# Mutations in an antibody Fv modelled against a Sulfobacillus nucleotidyltransferase

The target was a predicted nucleotidyltransferase from Sulfobacillus thermosulfidooxidans, or possibly one domain of it.

Target sequence: MLHPVIVQHLDALRALCEQEQISQCVIFGSATRTDFRAGISDVDIIVTFEPDQVVTAFRLSRLAQTISQIVGHSVDLHTWSEIHPKIQSIIKRNGVTIFERRAG

Starting Fv, numbered sequentially along each chain: VH: EVQLVESGGGLVQPGGSLRLSCAASGFDFEFRYMSWVRQAPGKGLEWVSLILLSGSTYYADSVKGRFIISRDNSKNTLYLQMNSLRAEDTAVYYCARLTRTMIRAVWGQGTTVTVSS VL: DIQLTQSPSFLSASVGDRVTITCRASQGIEGLLAWYQQKPGKAPKLLIYGASNLASGVPSRFSGSGSGTEFKLTISSLQPEDFATYYCQQYYEFGRFTFGQGTRLEIK

Backbone model:
């Protein structure tokens, strides 16, 4: 279940994912639970880019800022390779995919 | 509210060991990068160590091989095991919660380590 | 490691003054720079992240600018509570963060 802070901006977020050559975007943490605290909680997001994309620390930082401007809250942006397998399992079970490019 | 509370500091002789703890509350500890930063008396800030969500660890050259950062997500606790302590390790040690973008970097109040004979 | 050199190391200024502190990196860091304020006996407080973005709760008289190798922290009108030590920190090299040596700002 997505907090309204995300739901209100889904079209803009999906458009951004297409613009930025993102192949998957997953929301996790408190924005998918009932304990999200507006103005206090971060929005936790995992992105996967298209295979041909160069992913730098600067690109991730700029993307997090852009998403934060869209949703009006602080964003903590991650990639799957940065996350321990046990934590990945939790996110895959409880996270909400808001954008995913179909294979092909 | 976000809180980071360091403990375990004290007086220790050169060559000794000490384990610092940082109790975290008010945020999803398991989804945050955690770090130790120290400040020697009258000196500037020096980064010490970082632990990522992947479990990967990083260390400043001055402590590599002697210090071990670890975390226990079930206890919301960050640790720093300090071995083979030297006088230059004397400092206030801060626990810090970091994000990839530094948007909500938060620091504890610190715990003091004094290495002296 | 990426060296950060702050200038000046010490600055004396009056309430109401505009001050600028510079941080120079030994290599390009693409704007991945933070500024911290620290008062005696206290933990550092984040002021600026991403070179130019104001952290939550930080007064608008603080601003940051710069990219690449040269960055500036500006306080547009000093207040009594702004007398402190200021540090820049790079997070471009994510496993090897470094801080500038600090700039102490004192009342004139």
């Amino acid at each position: 279940m997505l907090h309204p802070v995300i739901v209100q901006h889904l079209d803009a977020l999906r458009a951004l994912c297409e613009q930025e050559q993102i192949s998957q975007c997953v929301i996790f943490g408190s924005a998918t639970r009932t304990d999200f605290r507006a103005g206090i909680s971060d929005v936790d997001i995992i992105v996967t880019f298209e295979p041909d994309q160069v992913v730098t620390a600067f690109r991730l930082s700029r993307l997090a800022q852009t998403i934060s401007q869209i949703v009006g809250h602080s964003v903590d942006l991650h990639t799957w390779s940065e996350i321990h397998p046990k934590i990945q399992s939790i996110i895959k079970r409880n996270g909400v995919t808001i954008f995913e490019r179909r294979a092909g | 509210e976000v809180q980071l509370v360091e403990s375990g500091g004290g007086l220790v002789q050169p060559g000794g060991s000490l384990r610092l703890s940082c109790a975290a509350s008010g945020f999803d500890f398991e989804f945050r990068y955690m770090s130790w930063v120290r400040q020697a008396p009258g000196k500037g800030l020096e980064w010490v160590s970082l632990i990522l969500l992947s479990g990967s660890t990083y260390y400043a050259d001055s402590v590599k091989g002697r210090f071990i950062i670890s975390r226990d997500n079930s206890k919301n606790t960050l640790y720093l095991q300090m071995n083979s302590l030297r006088a230059e390790d004397t400092a206030v040690y801060y626990c810090a919660r970091l994000t990839r973008t530094m948007i909500r970097a938060v620091w504890g109040q610190g715990t003091t380590v004094t290495v002296s004979s | 490691d990426i060296q950060l050199t702050q200038s000046p190391s010490f600055l004396s200024a009056s309430v109401g003054d505009r001050v600028t502190i510079t941080c120079r990196a030994s290599q390009g860091i693409e704007g991945l720079l933070a500024w911290y304020q620290q008062k005696p006996g206290k933990a550092p407080k984040l002021l600026i992240y991403g070179a130019s973005n104001l952290a939550s709760g930080v007064p608008s008289r603080f601003s940051g600018s710069g990219s690449g190798t040269e960055f500036k922290l500006t306080i547009s009108s000093l207040q009594p509570e702004d007398f402190a030590t200021y540090y820049c920190q790079q997070y471009y090299e994510f496993g090897r963060f470094t801080f500038g040596q600090g700039t102490r700002l004192e009342i004139k």

All structures and binding effects described here were computed, and none was measured.

## 1. Heavy-chain Arg104→Asn

Predicted binding was weaker with Arg104→Asn than in the starting design, the initial baseline. In CDR-H3, the arginine had formed a salt bridge with target Asp42, hydrogen-bonded to the backbone of Gly39 and Ile40, and packed against Ile40, Asp42 and Ser74. The mutant could not be placed reliably. Asparagine probably lacked both the reach and the charge to hold these target loops.

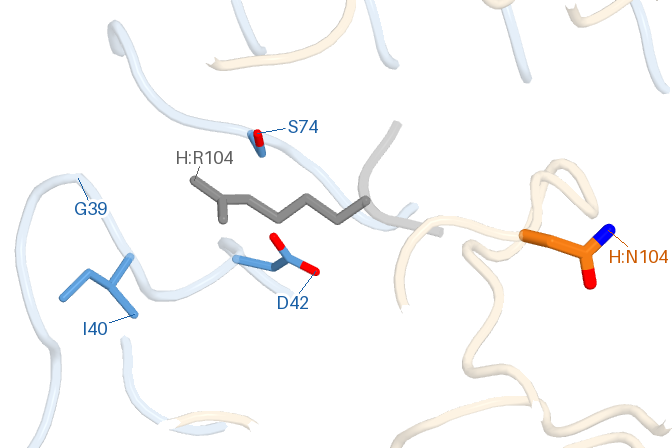
Heavy-chain Arg104→Asn overlaid on the baseline pose, with the old side chain gray, the new one orange, and target Gly39, Ile40, Asp42 and Ser74 blue. Dashes in these pictures mark polar contacts in a single prediction; the text follows the consensus of the predictions, so the two can differ.

## 2. Light-chain Glu30→Trp

The Glu30→Trp mutant was predicted to bind worse. This CDR-L1 glutamate had rested against Phe58 on a target helix. Tryptophan can stack with phenylalanine, but no dependable binding arrangement emerged, perhaps because the indole was too bulky here.

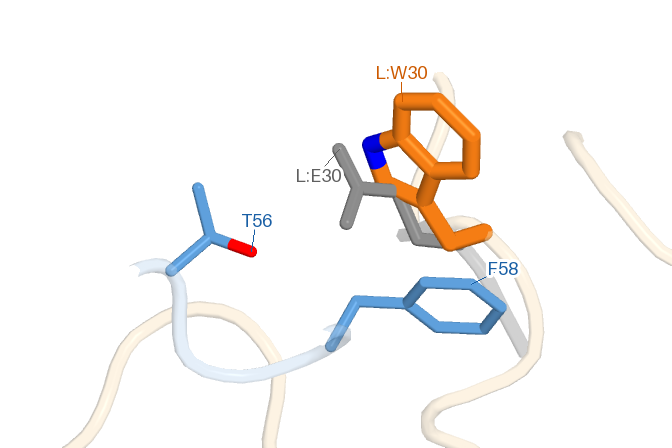
Light-chain Glu30→Trp overlaid on the baseline pose, beside target Thr56 and Phe58.

## 3. Heavy-chain Asp28→Gln

Predicted affinity decreased sharply with Asp28→Gln. The CDR-H1 aspartate had paired with Arg33 in a target loop while lying near the like charge of target Asp44. Without it, the position of the Fv became uncertain, suggesting that the salt bridge was worth more than any relief from repulsion.

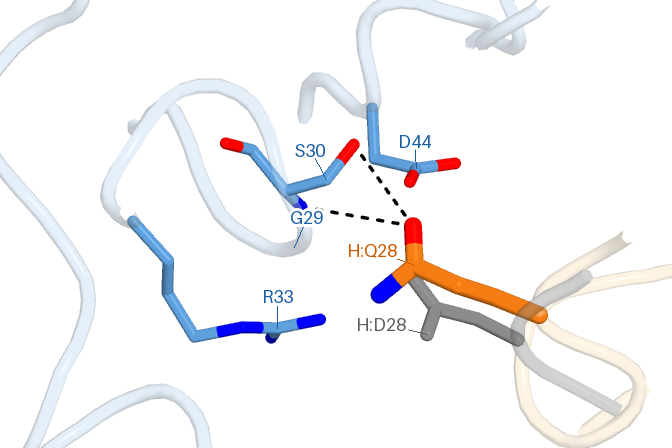
Heavy-chain Asp28→Gln with target Gly29, Ser30, Arg33 and Asp44.

## 4. Heavy-chain Arg104→Gln

Arg104→Gln was inferior to the baseline by the score. Glutamine is longer than asparagine and can donate hydrogen bonds, yet it too left the complex poorly defined. Neither amide could replace the salt bridge to target Asp42, which pointed to a need for arginine's charge, its full length, or both.

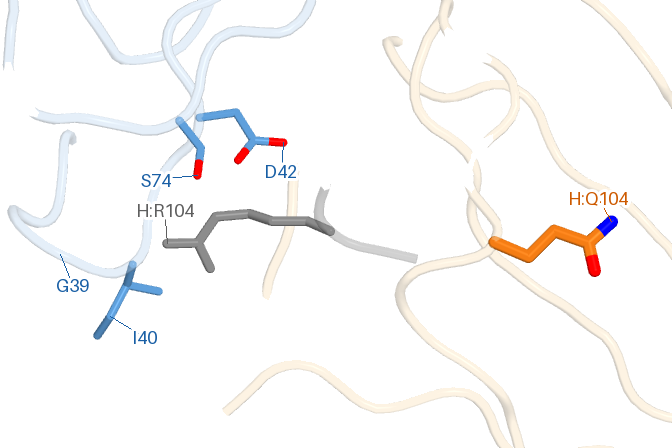
Heavy-chain Arg104→Gln overlaid on the baseline pose, near target Gly39, Ile40, Asp42 and Ser74.

## 5. Light-chain Leu32→Ile

By the model, the Leu32→Ile mutant was less likely to bind. The CDR-L1 leucine had packed against Ala57 and Phe58 of the target helix, whereas isoleucine leaned on Ser61. Heavy-chain Thr101 also gained a hydrogen bond to the backbone of target Val75. The fit had shifted, but these contacts did not clearly explain the decline.

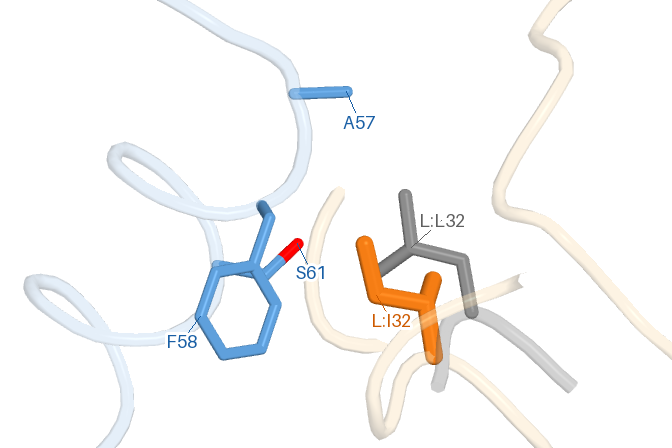
Light-chain Leu32→Ile beside target Ala57, Phe58 and Ser61.

## 6. Heavy-chain Arg100→Phe

Arg100→Phe weakened predicted binding. This CDR-H3 arginine had packed against target Leu60, donated a hydrogen bond to the backbone of Leu77 and formed a salt bridge with Glu82. A phenyl ring could supply only the packing, which may explain why the model found no convincing placement.

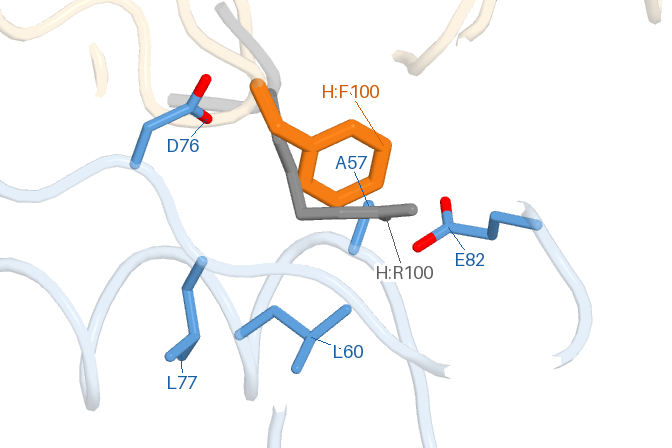
Heavy-chain Arg100→Phe among target Ala57, Leu60, Asp76, Leu77 and Glu82.

## 7. Heavy-chain Asp28→Thr

The Asp28→Thr mutant was predicted to bind far worse. Threonine is closer to aspartate in size than glutamine is, but it likewise gave no trustworthy complex. With both short and long neutral residues faring badly, the negative charge facing target Arg33 appeared to be the important feature.

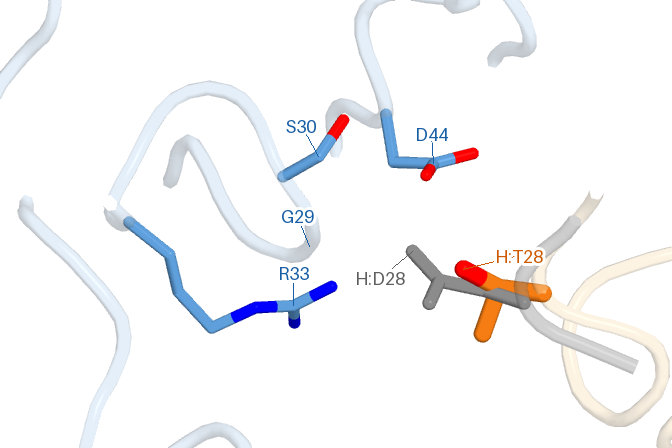
Heavy-chain Asp28→Thr near target Gly29, Ser30, Arg33 and Asp44.

## 8. Heavy-chain Arg100→Leu

With Arg100→Leu, predicted affinity decreased. Leucine might suit target Leu60, but it has no side-chain donor for the Leu77 backbone and no charge for Glu82, and the binding mode was left unresolved. As with phenylalanine, hydrophobic character alone seemed insufficient.

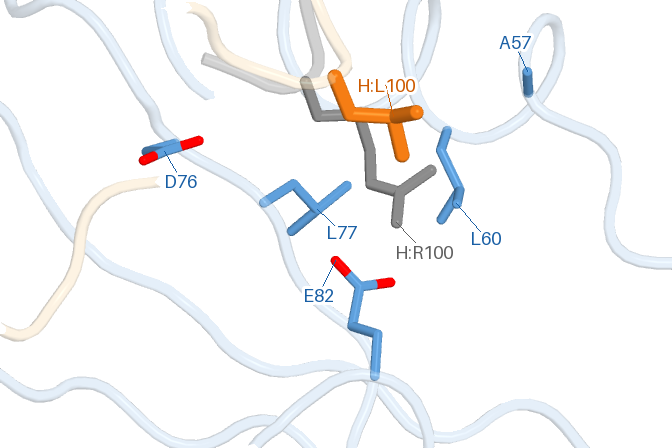
Heavy-chain Arg100→Leu with target Ala57, Leu60, Asp76, Leu77 and Glu82.

## 9. Light-chain Leu32→Thr

Leu32→Thr left predicted binding about the same, and the baseline was retained. Threonine only grazed target Phe58 and no longer packed against Ala57, so leucine's contacts were apparently dispensable. Because threonine and isoleucine both branch at the β-carbon, neither branching nor lost packing alone could explain isoleucine's poorer result.

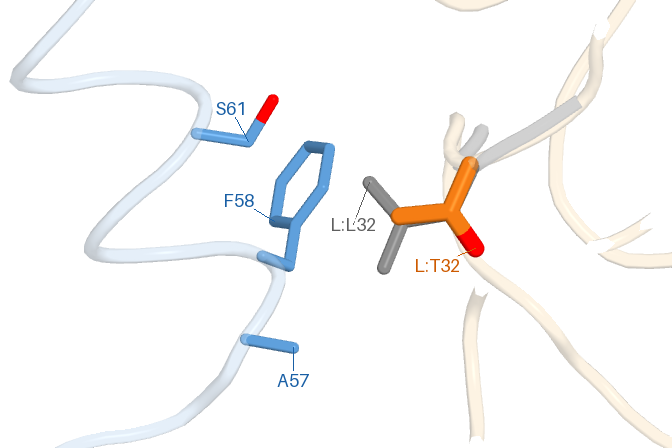
Light-chain Leu32→Thr next to target Ala57, Phe58 and Ser61.

## 10. Heavy-chain Phe31→Val

The model rated the Phe31→Val mutant much less likely to bind. The CDR-H1 ring had lain against target Phe28, Gly29 and Ile87, a nonpolar patch formed by a loop and a helix. Valine was probably too small to span it, and the Fv had no well-supported position on the target.

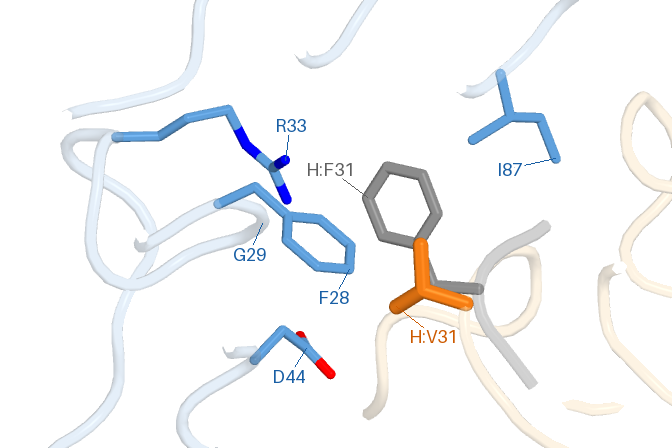
Heavy-chain Phe31→Val among target Phe28, Gly29, Arg33, Asp44 and Ile87.

## 11. Heavy-chain Leu53→Val

Leu53→Val was inferior by the score. In CDR-H2, leucine had packed against target His78 and Ile83 while its backbone hydrogen-bonded to that of His84. The mutant's placement was uncertain. Valine retains the backbone groups, so its shorter, differently branched side chain was the likelier cause.

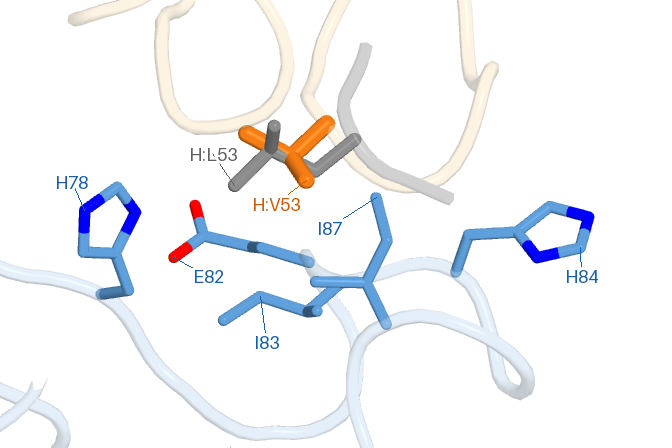
Heavy-chain Leu53→Val beside target His78, Glu82, Ile83, His84 and Ile87.

## 12. Heavy-chain Arg32→Glu

Predicted binding was far weaker after Arg32→Glu. The CDR-H1 arginine had formed salt bridges with a cluster of target aspartates: Asp42 in a loop, and Asp44 and Asp76 on strands. Reversing the charge presumably turned attraction into repulsion, and no reliable complex was obtained.

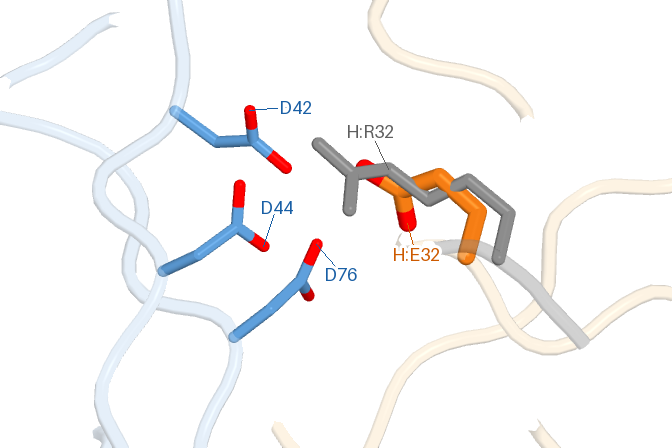
Heavy-chain Arg32→Glu facing target Asp42, Asp44 and Asp76.

## 13. Heavy-chain Ile103→Gln

Predicted affinity increased with Ile103→Gln, and this mutant became the baseline. The CDR-H3 isoleucine had scarcely reached target Ser74, whereas glutamine packed against it. Heavy-chain Arg100 also gained a hydrogen bond from its backbone to target Asp76.

Other heavy-chain contacts were lost: the hydrogen bond from Tyr33 to target Glu82, the packing of Leu53 against target His78, and the hydrogen bond from Arg104 to the target Ile40 backbone. A flexible polar side chain may have suited the serine better, although the gain could also have reflected this wider rearrangement.

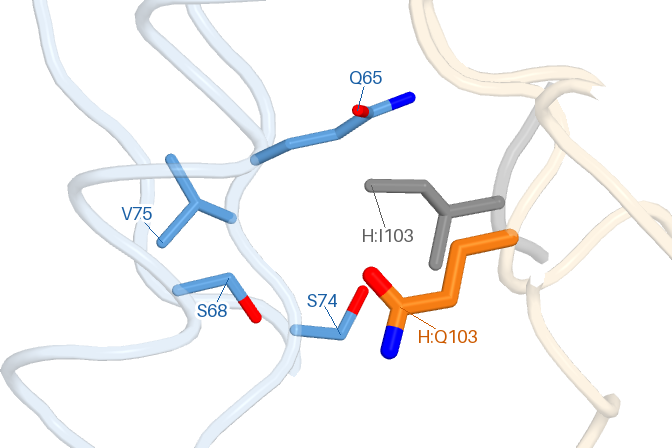
Heavy-chain Ile103→Gln with target Gln65, Ser68, Ser74 and Val75.

## 14. Heavy-chain Ser54→Asp

The Ser54→Asp mutant was predicted to bind about as well as the new baseline and was not kept. Like serine, the aspartate in CDR-H2 packed against target Glu82 and shared a backbone-to-backbone hydrogen bond with it. It also touched target Ile83. Reliance on the backbone probably explained why an acid was tolerated so near a glutamate.

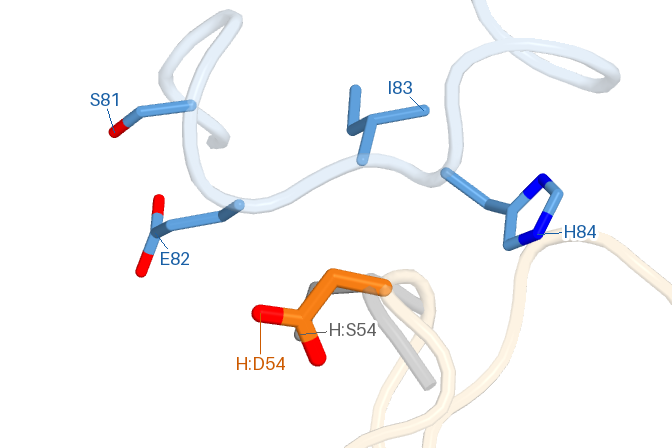
Heavy-chain Ser54→Asp alongside target Ser81, Glu82, Ile83 and His84.

## 15. Heavy-chain Arg97→Glu

Arg97→Glu made binding less likely, by the model. The arginine at the base of CDR-H3 had only brushed target Asp42, but glutamate placed a like charge nearby. Heavy-chain Arg100 lost its backbone hydrogen bond to target Asp76, and heavy-chain Arg104 lost its hydrogen bond to target Gly39 and its packing against Ile40. Repulsion at the edge of the acidic cluster may have unsettled the whole loop.

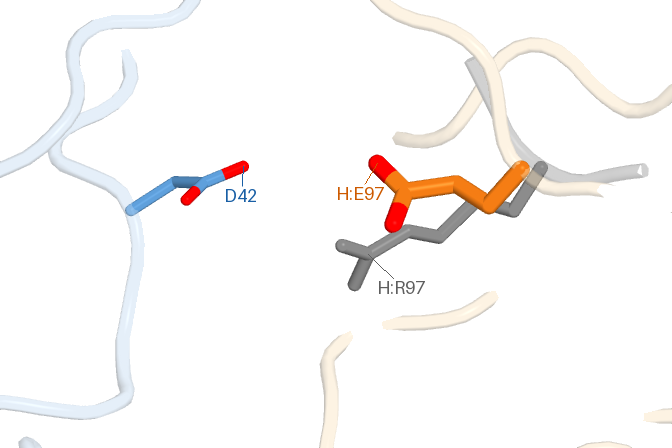
Heavy-chain Arg97→Glu near target Asp42.

## 16. Light-chain Gly50→Ile

Predicted binding was stronger with Gly50→Ile, which joined heavy-chain Gln103 in the baseline. The CDR-L2 glycine had made only marginal contact with target Gln65, while isoleucine packed against both Ser61 and Gln65 on the helix. Light-chain Tyr49 gained a hydrogen bond to target Gln65, heavy-chain Thr101 came to rest against target Ser61, and heavy-chain Arg104 recovered its hydrogen bond to the target Ile40 backbone. The added side chain probably filled a gap and helped seat both chains.

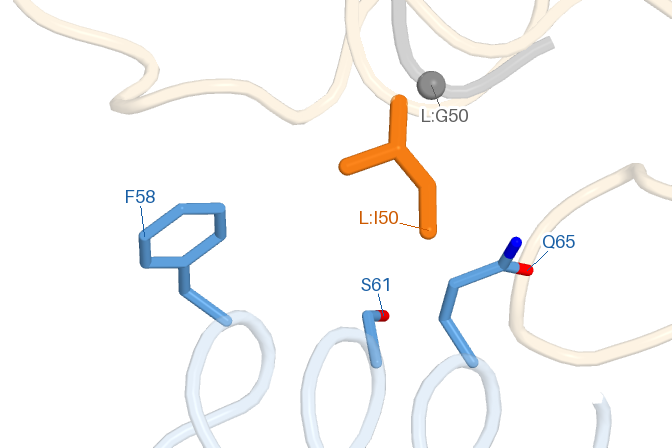
Light-chain Gly50→Ile beside target Phe58, Ser61 and Gln65.

## 17. Heavy-chain Arg32→Lys

Predicted affinity was essentially unchanged by Arg32→Lys, so arginine was retained. Lysine preserved the packing against target Asp42 and the salt bridges with Asp42, Asp44 and Asp76. Heavy-chain Arg97 lost a salt bridge it had by then formed with target Asp42, at little apparent cost. Set against the glutamate mutant, this suggested that positive charge mattered more than the guanidinium group itself.

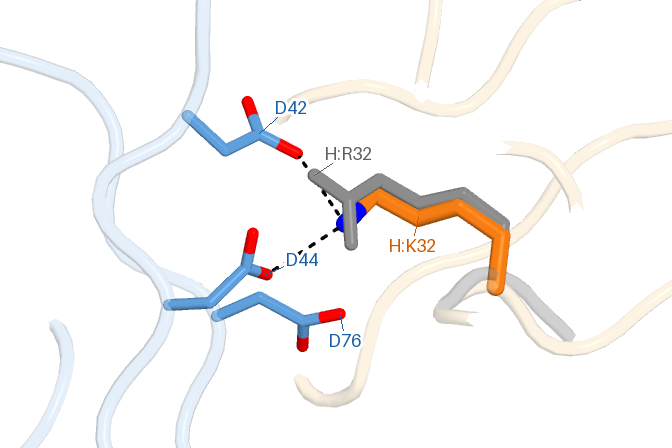
Heavy-chain Arg32→Lys facing target Asp42, Asp44 and Asp76.

## The best design and the target's preferences

The best design combined heavy-chain Ile103→Gln with light-chain Gly50→Ile. It was predicted to bind far better than the starting Fv, although its modelled interface was only moderately confident.

Final sequence: VH: EVQLVESGGGLVQPGGSLRLSCAASGFDFEFRYMSWVRQAPGKGLEWVSLILLSGSTYYADSVKGRFIISRDNSKNTLYLQMNSLRAEDTAVYYCARLTRTMQRAVWGQGTTVTVSS VL: DIQLTQSPSFLSASVGDRVTITCRASQGIEGLLAWYQQKPGKAPKLLIYIASNLASGVPSRFSGSGSGTEFKLTISSLQPEDFATYYCQQYYEFGRFTFGQGTRLEIK

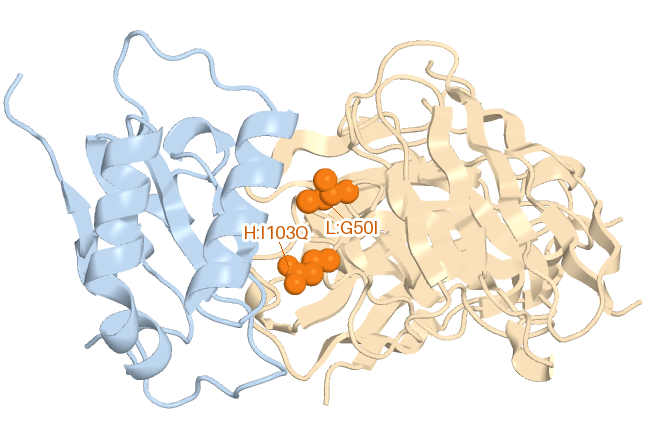
The whole final complex, with the target pale blue, the Fv pale orange and the side chains that differ from the start as orange spheres.

The predictions favored a heavy chain that complemented the target's charges: Arg or Lys at position 32 for the aspartate cluster, Arg104 for target Asp42 and its loop, Arg100 for target Glu82 and the Leu77 backbone, and Asp28 for target Arg33. They also favored sizeable nonpolar side chains, with heavy-chain Phe31 covering target Phe28, Gly29 and Ile87, and heavy-chain Leu53 against target Ile83.

Both predicted gains came where contact had been marginal, through a polar glutamine at heavy-chain 103 beside target Ser74 and a space-filling isoleucine at light-chain 50 against target Ser61 and Gln65. Heavy-chain 54 accepted Ser or Asp, and light-chain 32 accepted Leu or Thr.

The predictions argued against acids at heavy-chain 32 or 97, neutral replacements at heavy-chain 28, 100 or 104, and shortening heavy-chain 31 or 53 to valine. On the light chain, they disfavored tryptophan at position 30 and isoleucine at position 32.